# Side-chain requirements for a minibinder against a ThiS family protein

The site considered here, on a bacterial ThiS family protein, poses a problem of mixed chemistry. Its strands and loops place hydrophobic side chains beside charged residues and exposed backbone groups. A binder must cover the nonpolar surface while compensating the polar groups for the water it displaces.

Target sequence: MKVNFRIEGIPALYKLMKKRKKLDFVFNGNTLQDLVNGLISKFGPSVKTILLDKKDEIDIEYRVAVNMIKHLPYGERMDEVLNEGDVVHIMTVG

Starting minibinder, 66 residues: PLSPRQQELLAEMRANMKKHEEHAKKLIAAKKGVLSEEEYAKAVKKLYKHLGFDAEMSLEYILKNP

Here is the predicted structure of the unmutated complex.
Amino acid sequence: MKVNFRIEGIPALYKLMKKRKKLDFVFNGNTLQDLVNGLISKFGPSVKTILLDKKDEIDIEYRVAVNMIKHLPYGERMDEVLNEGDVVHIMTVG
Amino acid sequence: PLSPRQQELLAEMRANMKKHEEHAKKLIAAKKGVLSEEEYAKAVKKLYKHLGFDAEMSLEYILKNP
């Protein structure tokens, strides 16, 4: 599956992505969990340290949005089914 | 005046934000009595700040796509 992965306000991940905020990203599967697993596989275990909490969920500090309109709440987002060509943002508040 | 496309996106945004606020209230309620009074107040403020940023992001997008 291919998505448009975007970040905002995450300096460590920005550096891992070669100072880019946008990536056309191909990964196996179709959920947000699968996207995160793909990012860990491509960029290394540092992605887990940067993005995930001790429950292996995207940390509550990060806002996650799909296609600018669908905002995903903490605790209910890792199973979110994504579609081909979706724009997926992971962002901090500040 | 909003275009028909903008009206559709706004309806989707409203439904999503309602669900998001309901979820935030559940998280807040679950932390009551578990966190200190100060920690609880900070968590409430943070979750509502997230709702504000989410609404701003979607609204900006809607306005740019007549």

The binder meets the site with two helices. Each design below mutates the best design so far and is compared with it. All structures and binding outcomes come from prediction, and none has been measured.

## 1. D54T

Binder D54, on helix 2, forms a salt bridge with target R63 and lies against target H71, hydrogen bonding to it through both backbone and side chain. D54T yields a far looser binder in the prediction. The variant has no reliable placement on the target, plausibly because neutral, branched threonine cannot replace the carboxylate.

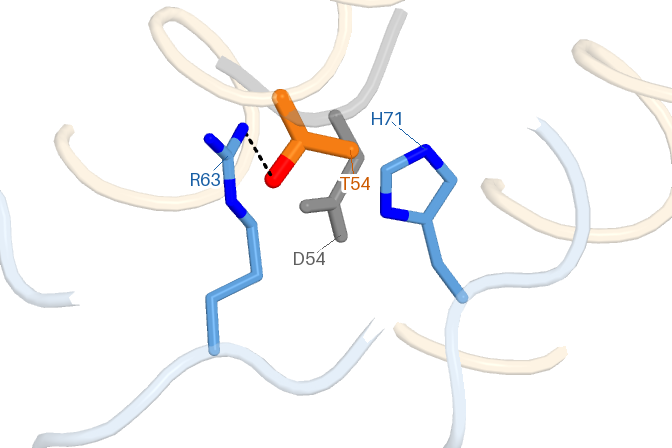
D54T beside target R63 and H71, with the old side chain in gray, the new one in orange and target residues in blue. Only one of the repeated predictions is pictured each time, with dashes for its possible hydrogen bonds; only those that persist from model to model count as bonds in the text.

## 2. D54L

D54L exchanges the same aspartate, the partner of target R63 and H71, for leucine. The predicted change in binding is a large decrease, again without a dependable pose. Leucine resembles aspartate in shape but has neither charge nor side-chain hydrogen bonds, which suggests that filling the space is insufficient.

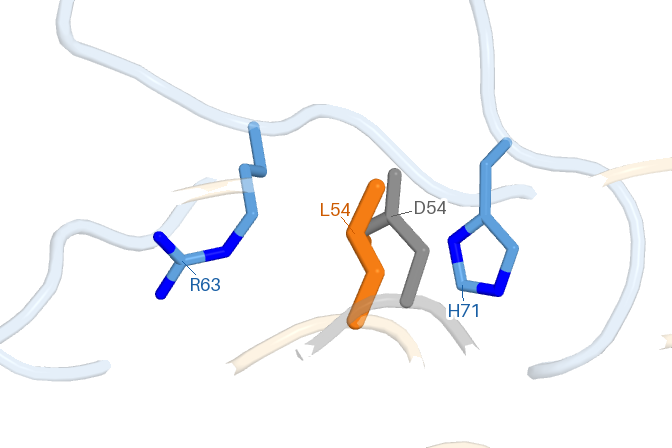
D54L with target R63 and H71.

## 3. K46D and D54E

K46D reverses the charge of a helix 2 lysine paired with target E61, while D54E lengthens the acid facing target R63 and H71. According to the prediction, the pair makes the binder much worse at holding the target, and no clear complex emerges. D46 may repel target E61, and E54 may overreach its partners, but the effects cannot be separated.

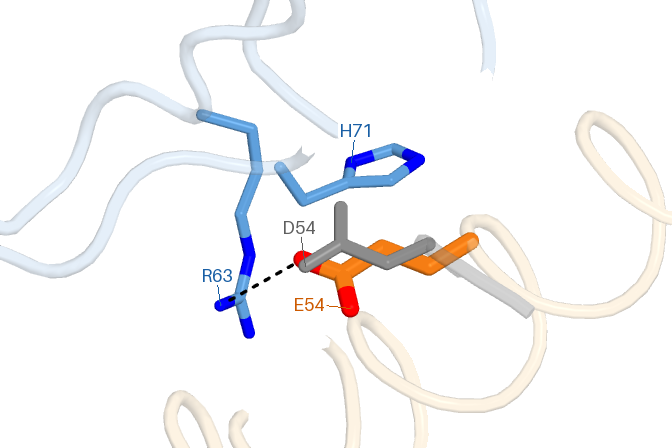
D54E with target R63 and H71.

## 4. H23E

Binder H23, on helix 1, rests against target P73 and E76 and hydrogen bonds to E76 and the backbone of Y74. With H23E, affinity is expected to fall sharply. The binding mode becomes uncertain, and repulsion between the new carboxylate and target E76 is a likely cause.

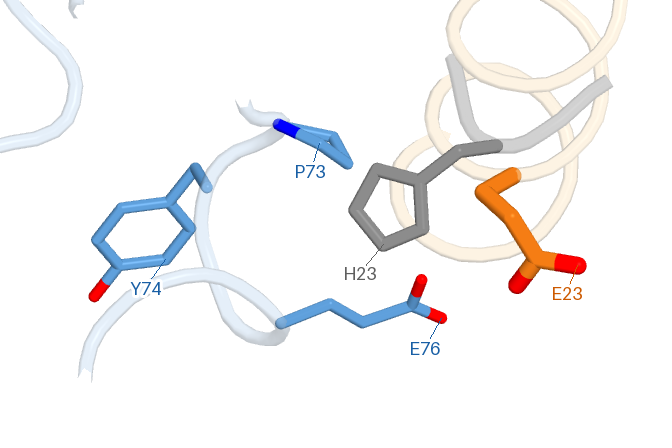
The H23E variant laid onto the earlier design's pose, with target P73, Y74 and E76.

## 5. F53V

Binder F53, on helix 2, covers target R63 and V93, and its backbone hydrogen bonds to R63. In terms of predicted binding, F53V is neither a clear gain nor a loss, so the starting design stays in place. Valine keeps only the packing against R63, and binder M57 leaves target H71. Binder K49 now reaches target V93, perhaps compensating for the missing ring.

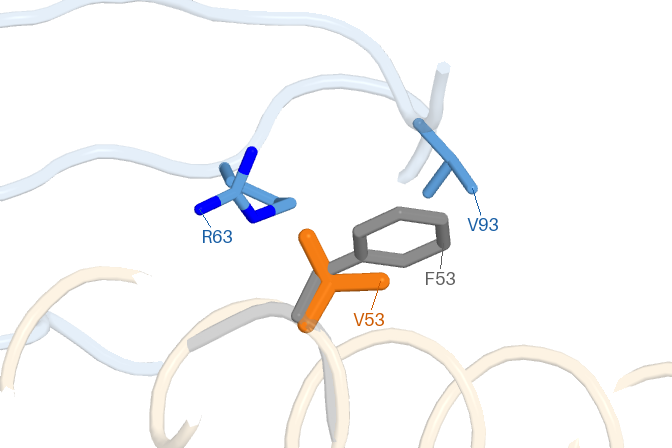
F53V with target R63 and V93.

## 6. S58K

Binder S58, on helix 2, hydrogen bonds to target H71 and the backbone of target M68. Much weaker binding is computed for S58K, with no trustworthy bound arrangement. Lysine is probably too long for a position where a small hydroxyl approaches the target's backbone so closely.

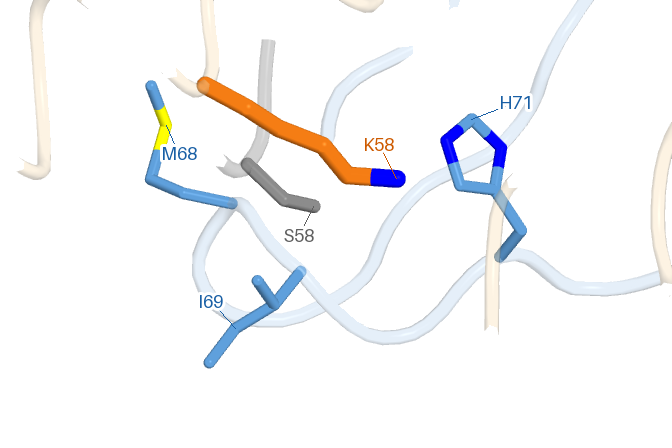
S58K with target M68, I69 and H71.

## 7. A43F

Binder A43, on helix 2, has no persistent contact with the target. A43F yields a tighter binder in the prediction and is carried forward. The ring reaches target I60, while binder K46 gains contact with target I60 and V93, and binder L47 with target Y74. This broader nonpolar contact appears to outweigh the loss of the hydrogen bond between binder H23 and target E76.

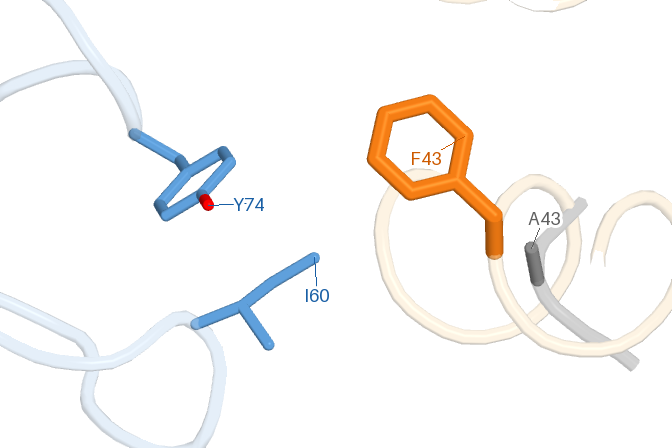
A43F with target I60 and Y74.

## 8. I62V

I62V shortens a helix 2 residue that leans on target I69. The computed change in binding is negligible, and the mutation is not kept. Valine only grazes I69, while binder N16 gains packing against target H71. The extra carbon of isoleucine seems to contribute little overall.

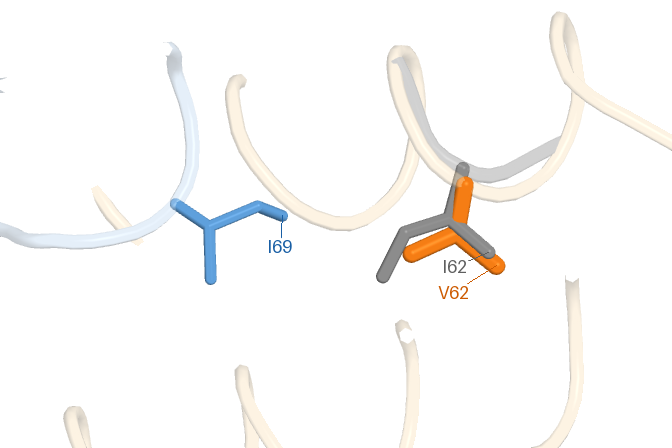
I62V with target I69.

## 9. H23V

In the best design so far, binder H23 still touches target P73 and E76 and hydrogen bonds to the Y74 backbone. According to the prediction, H23V makes the binder better at holding the target, and it joins A43F. Valine gives up the hydrogen bond but retains the P73 and E76 contacts. It may fit against the proline at a lower cost in displaced water, and it avoids the charge that glutamate brings.

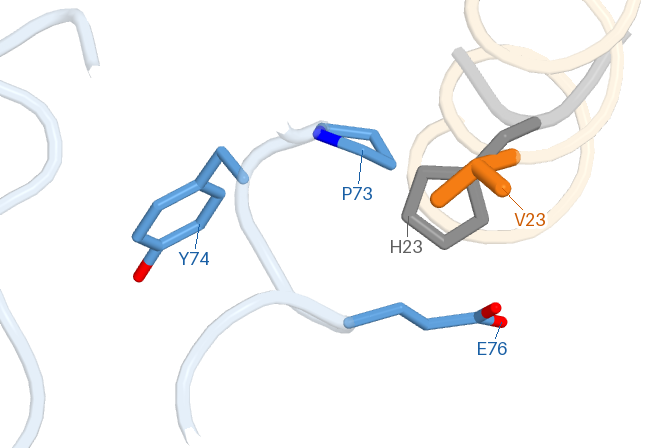
H23V with target P73, Y74 and E76.

## 10. L27F

Binder L27, on helix 1, sits against target Y74. With L27F, predicted affinity drops steeply. The binder shifts, the phenylalanine finds no lasting partner, and binder K46 loses target V93. The rigid ring probably cannot fit where leucine does.

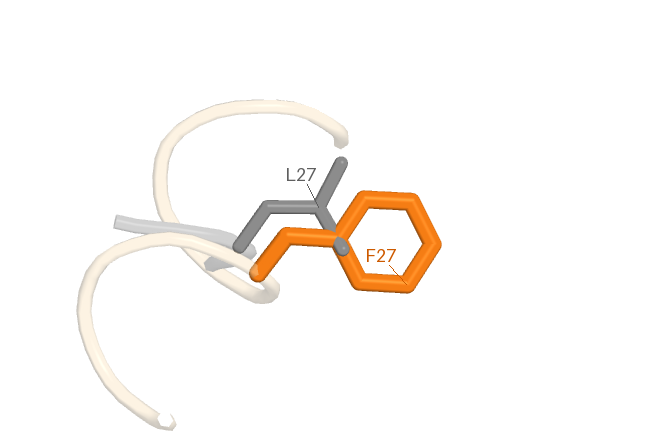
L27F with the old binder laid onto the new pose, where no target residue is near enough to be drawn.

## 11. M57K

Binder M57, on helix 2, nestles among target A65, M68, H71, H89 and M91. For modelled binding, M57K is a large step backward. Lysine merely brushes target R63 and H71. Binder E12 and N16 lose contact with target I69 and K70, respectively, and the binder's D54 backbone loses its hydrogen bond to H71. Burying a charge in this largely nonpolar patch is presumably too costly.

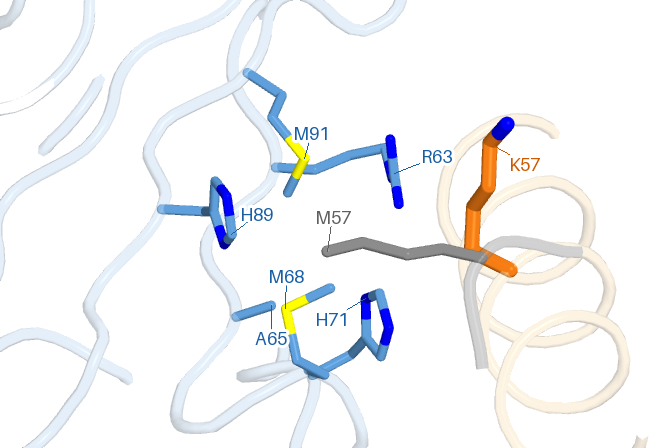
M57K with target R63, A65, M68, H71, H89 and M91.

## 12. H50Q

Binder H50, on helix 2, hydrogen bonds to the backbone of target I60 and contacts target R63 and V93. The computation gives far weaker binding for H50Q. Glutamine preserves all these interactions, so the local contacts do not explain the result. Elsewhere, binder K46 and L47 lose target V93 and Y74, respectively, and binder F53 gains target G94, hinting that the ring supports neighbouring packing.

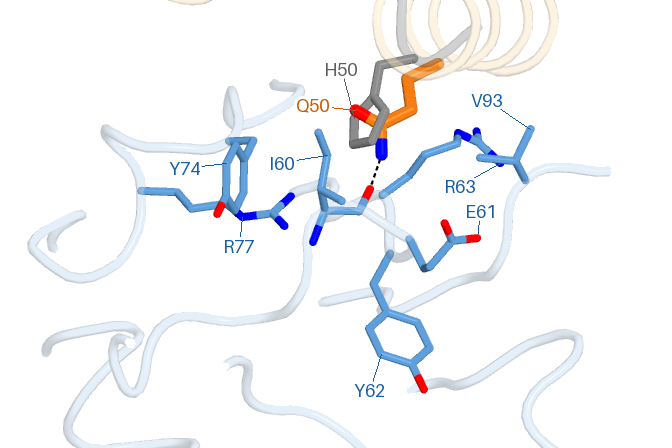
H50Q with target residues including I60, R63, Y74 and V93.

## 13. M13Q

Binder M13, on helix 1, makes only glancing contact with target I69. M13Q is predicted to yield a much looser binder, whose position on the target is unresolved. So slight a contact hardly accounts for this. Methionine may instead help hold the binder's helices together, a role less suited to polar glutamine.

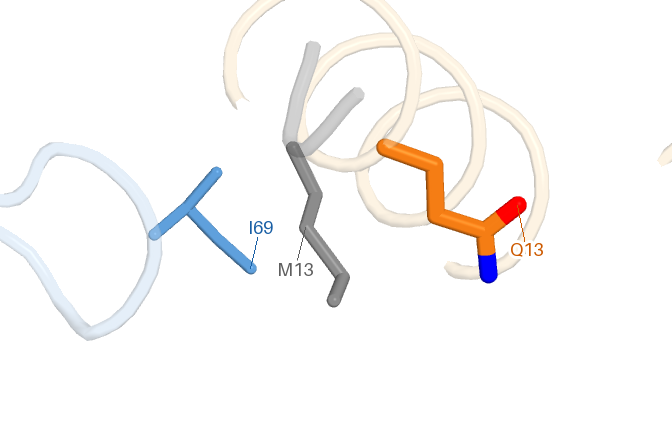
The M13Q variant laid onto the earlier design's pose, with target I69.

## 14. L27M

L27M replaces the binder leucine beside target Y74 with an unbranched side chain. Predicted binding shows essentially no change, and leucine is retained. Methionine contacts target G75 instead, its flexibility perhaps allowing a fit unavailable to phenylalanine.

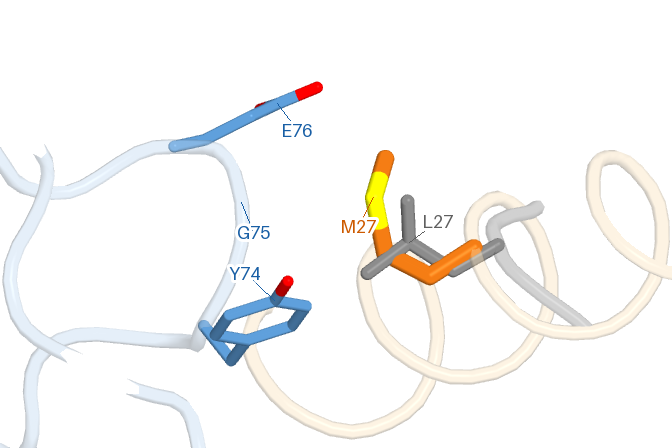
L27M with target Y74, G75 and E76.

## 15. S58L

S58L puts a hydrophobic residue in place of the serine that hydrogen bonds to target H71 and the M68 backbone. The prediction has the binder holding the target far less well. Leucine touches target I69 and H71 without those bonds, and binder D54 loses its salt bridge to target R63. Binder K46 and F53 also leave target V93, although K46 and H50 gain other contacts. Together with S58K, this suggests a need for a small hydrogen-bonding residue.

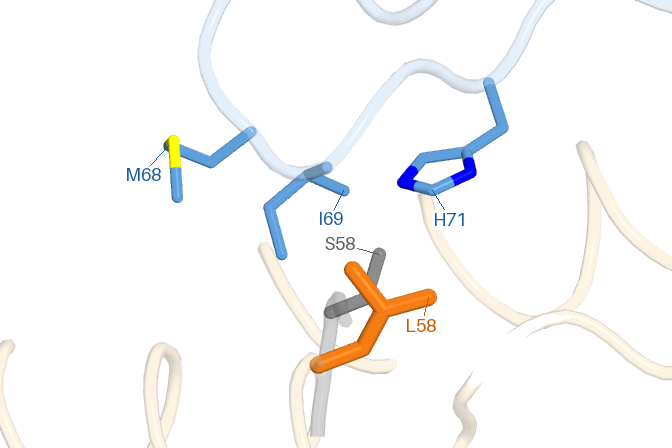
S58L with target M68, I69 and H71.

## 16. L9P

Binder L9, on helix 1, lightly touches target I69. With L9P, a large fall in affinity is expected, and no convincing pose is obtained. Proline lacks the backbone amide hydrogen used in a helix, so the likely cause is distortion of the binder itself.

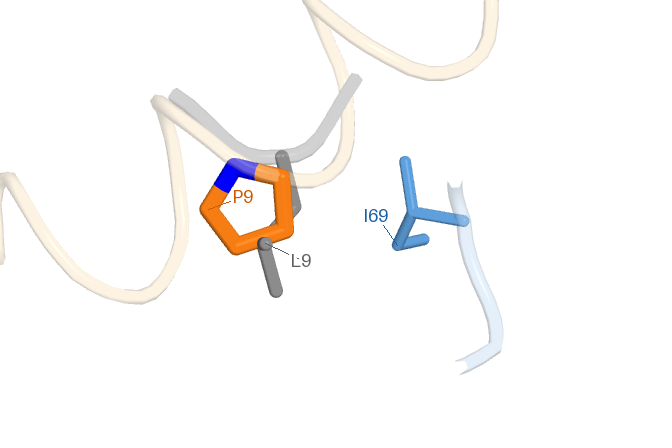
The L9P variant laid onto the earlier design's pose, with target I69.

## 17. H20N and F53V

Binder H20, on helix 1, contacts target H71, L72 and P73 and hydrogen bonds to the H71 backbone, while binder F53 lies over target R63 and V93. In terms of predicted binding, H20N with F53V is an improvement, and both are carried forward. Asparagine keeps the hydrogen bond and the P73 contact, and valine keeps R63. The neutral result for F53V alone points toward asparagine, perhaps as a more compact way to make the same bond. That comparison uses an earlier background, however, so the gain can be assigned only to the pair.

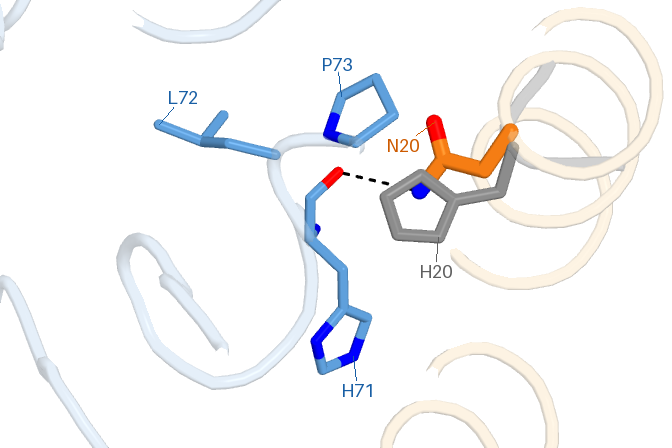
H20N with target H71, L72 and P73.

## 18. M57W

M57W enlarges the binder residue seated among target A65, M68, H71, H89 and M91. Computed binding is about the same, and methionine stays. Tryptophan keeps these partners and adds target R63, while binder S58 loses contact with target I69. The patch apparently accepts more hydrophobic bulk without rewarding it.

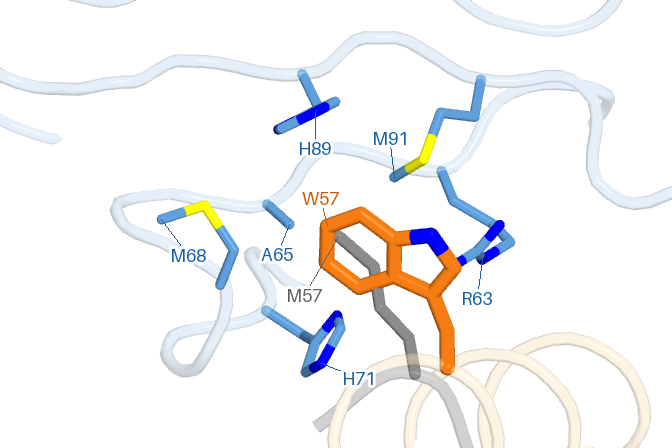
M57W with target R63, A65, M68, H71, H89 and M91.

## What the predictions favor at this site

The best design overall carries H20N, H23V, A43F and F53V. Its interface is modelled with confidence, and its predicted binding is far better than that of the starting design.

Final sequence: PLSPRQQELLAEMRANMKKNEEVAKKLIAAKKGVLSEEEYAKFVKKLYKHLGVDAEMSLEYILKNP

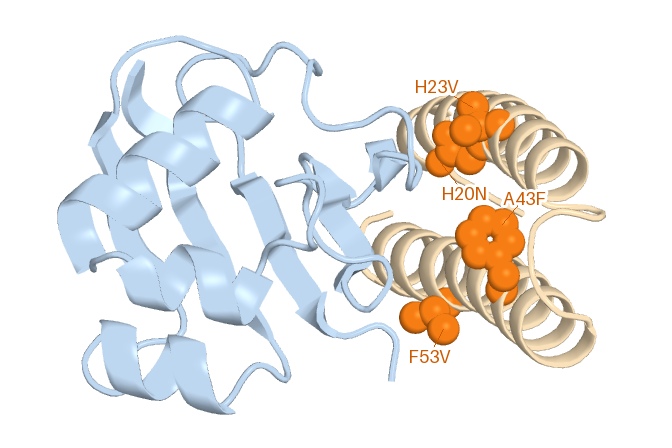
The final complex, with the target in pale blue, the binder in pale orange and side chains that differ from the start as orange spheres.

The predictions favor an interface centred on binder helix 2. Aspartate at 54 engages target R63 and H71, serine at 58 hydrogen bonds to target H71 and the M68 backbone, and methionine or tryptophan at 57 covers the patch around target A65 and M91. Histidine is preferred to glutamine at 50, and phenylalanine at 43 extends the interface to target I60. Lysine at 46 complements target E61, although it is never varied alone. Binder positions 53 and 62 both tolerate valine.

On helix 1, the predictions favor valine at 23 against target P73 and E76, and leucine or methionine at 27 near target Y74 and G75. Asparagine at 20, introduced alongside valine at 53, maintains a hydrogen bond to the target's H71 backbone.

They disfavor losing the binder's carboxylate at 54, adding bulk at 58, and placing lysine at 57, an acid at 23 or phenylalanine at 27. They also disfavor proline at 9 and glutamine at 13, where residues with little target contact may sustain the fold that presents the rest of the interface.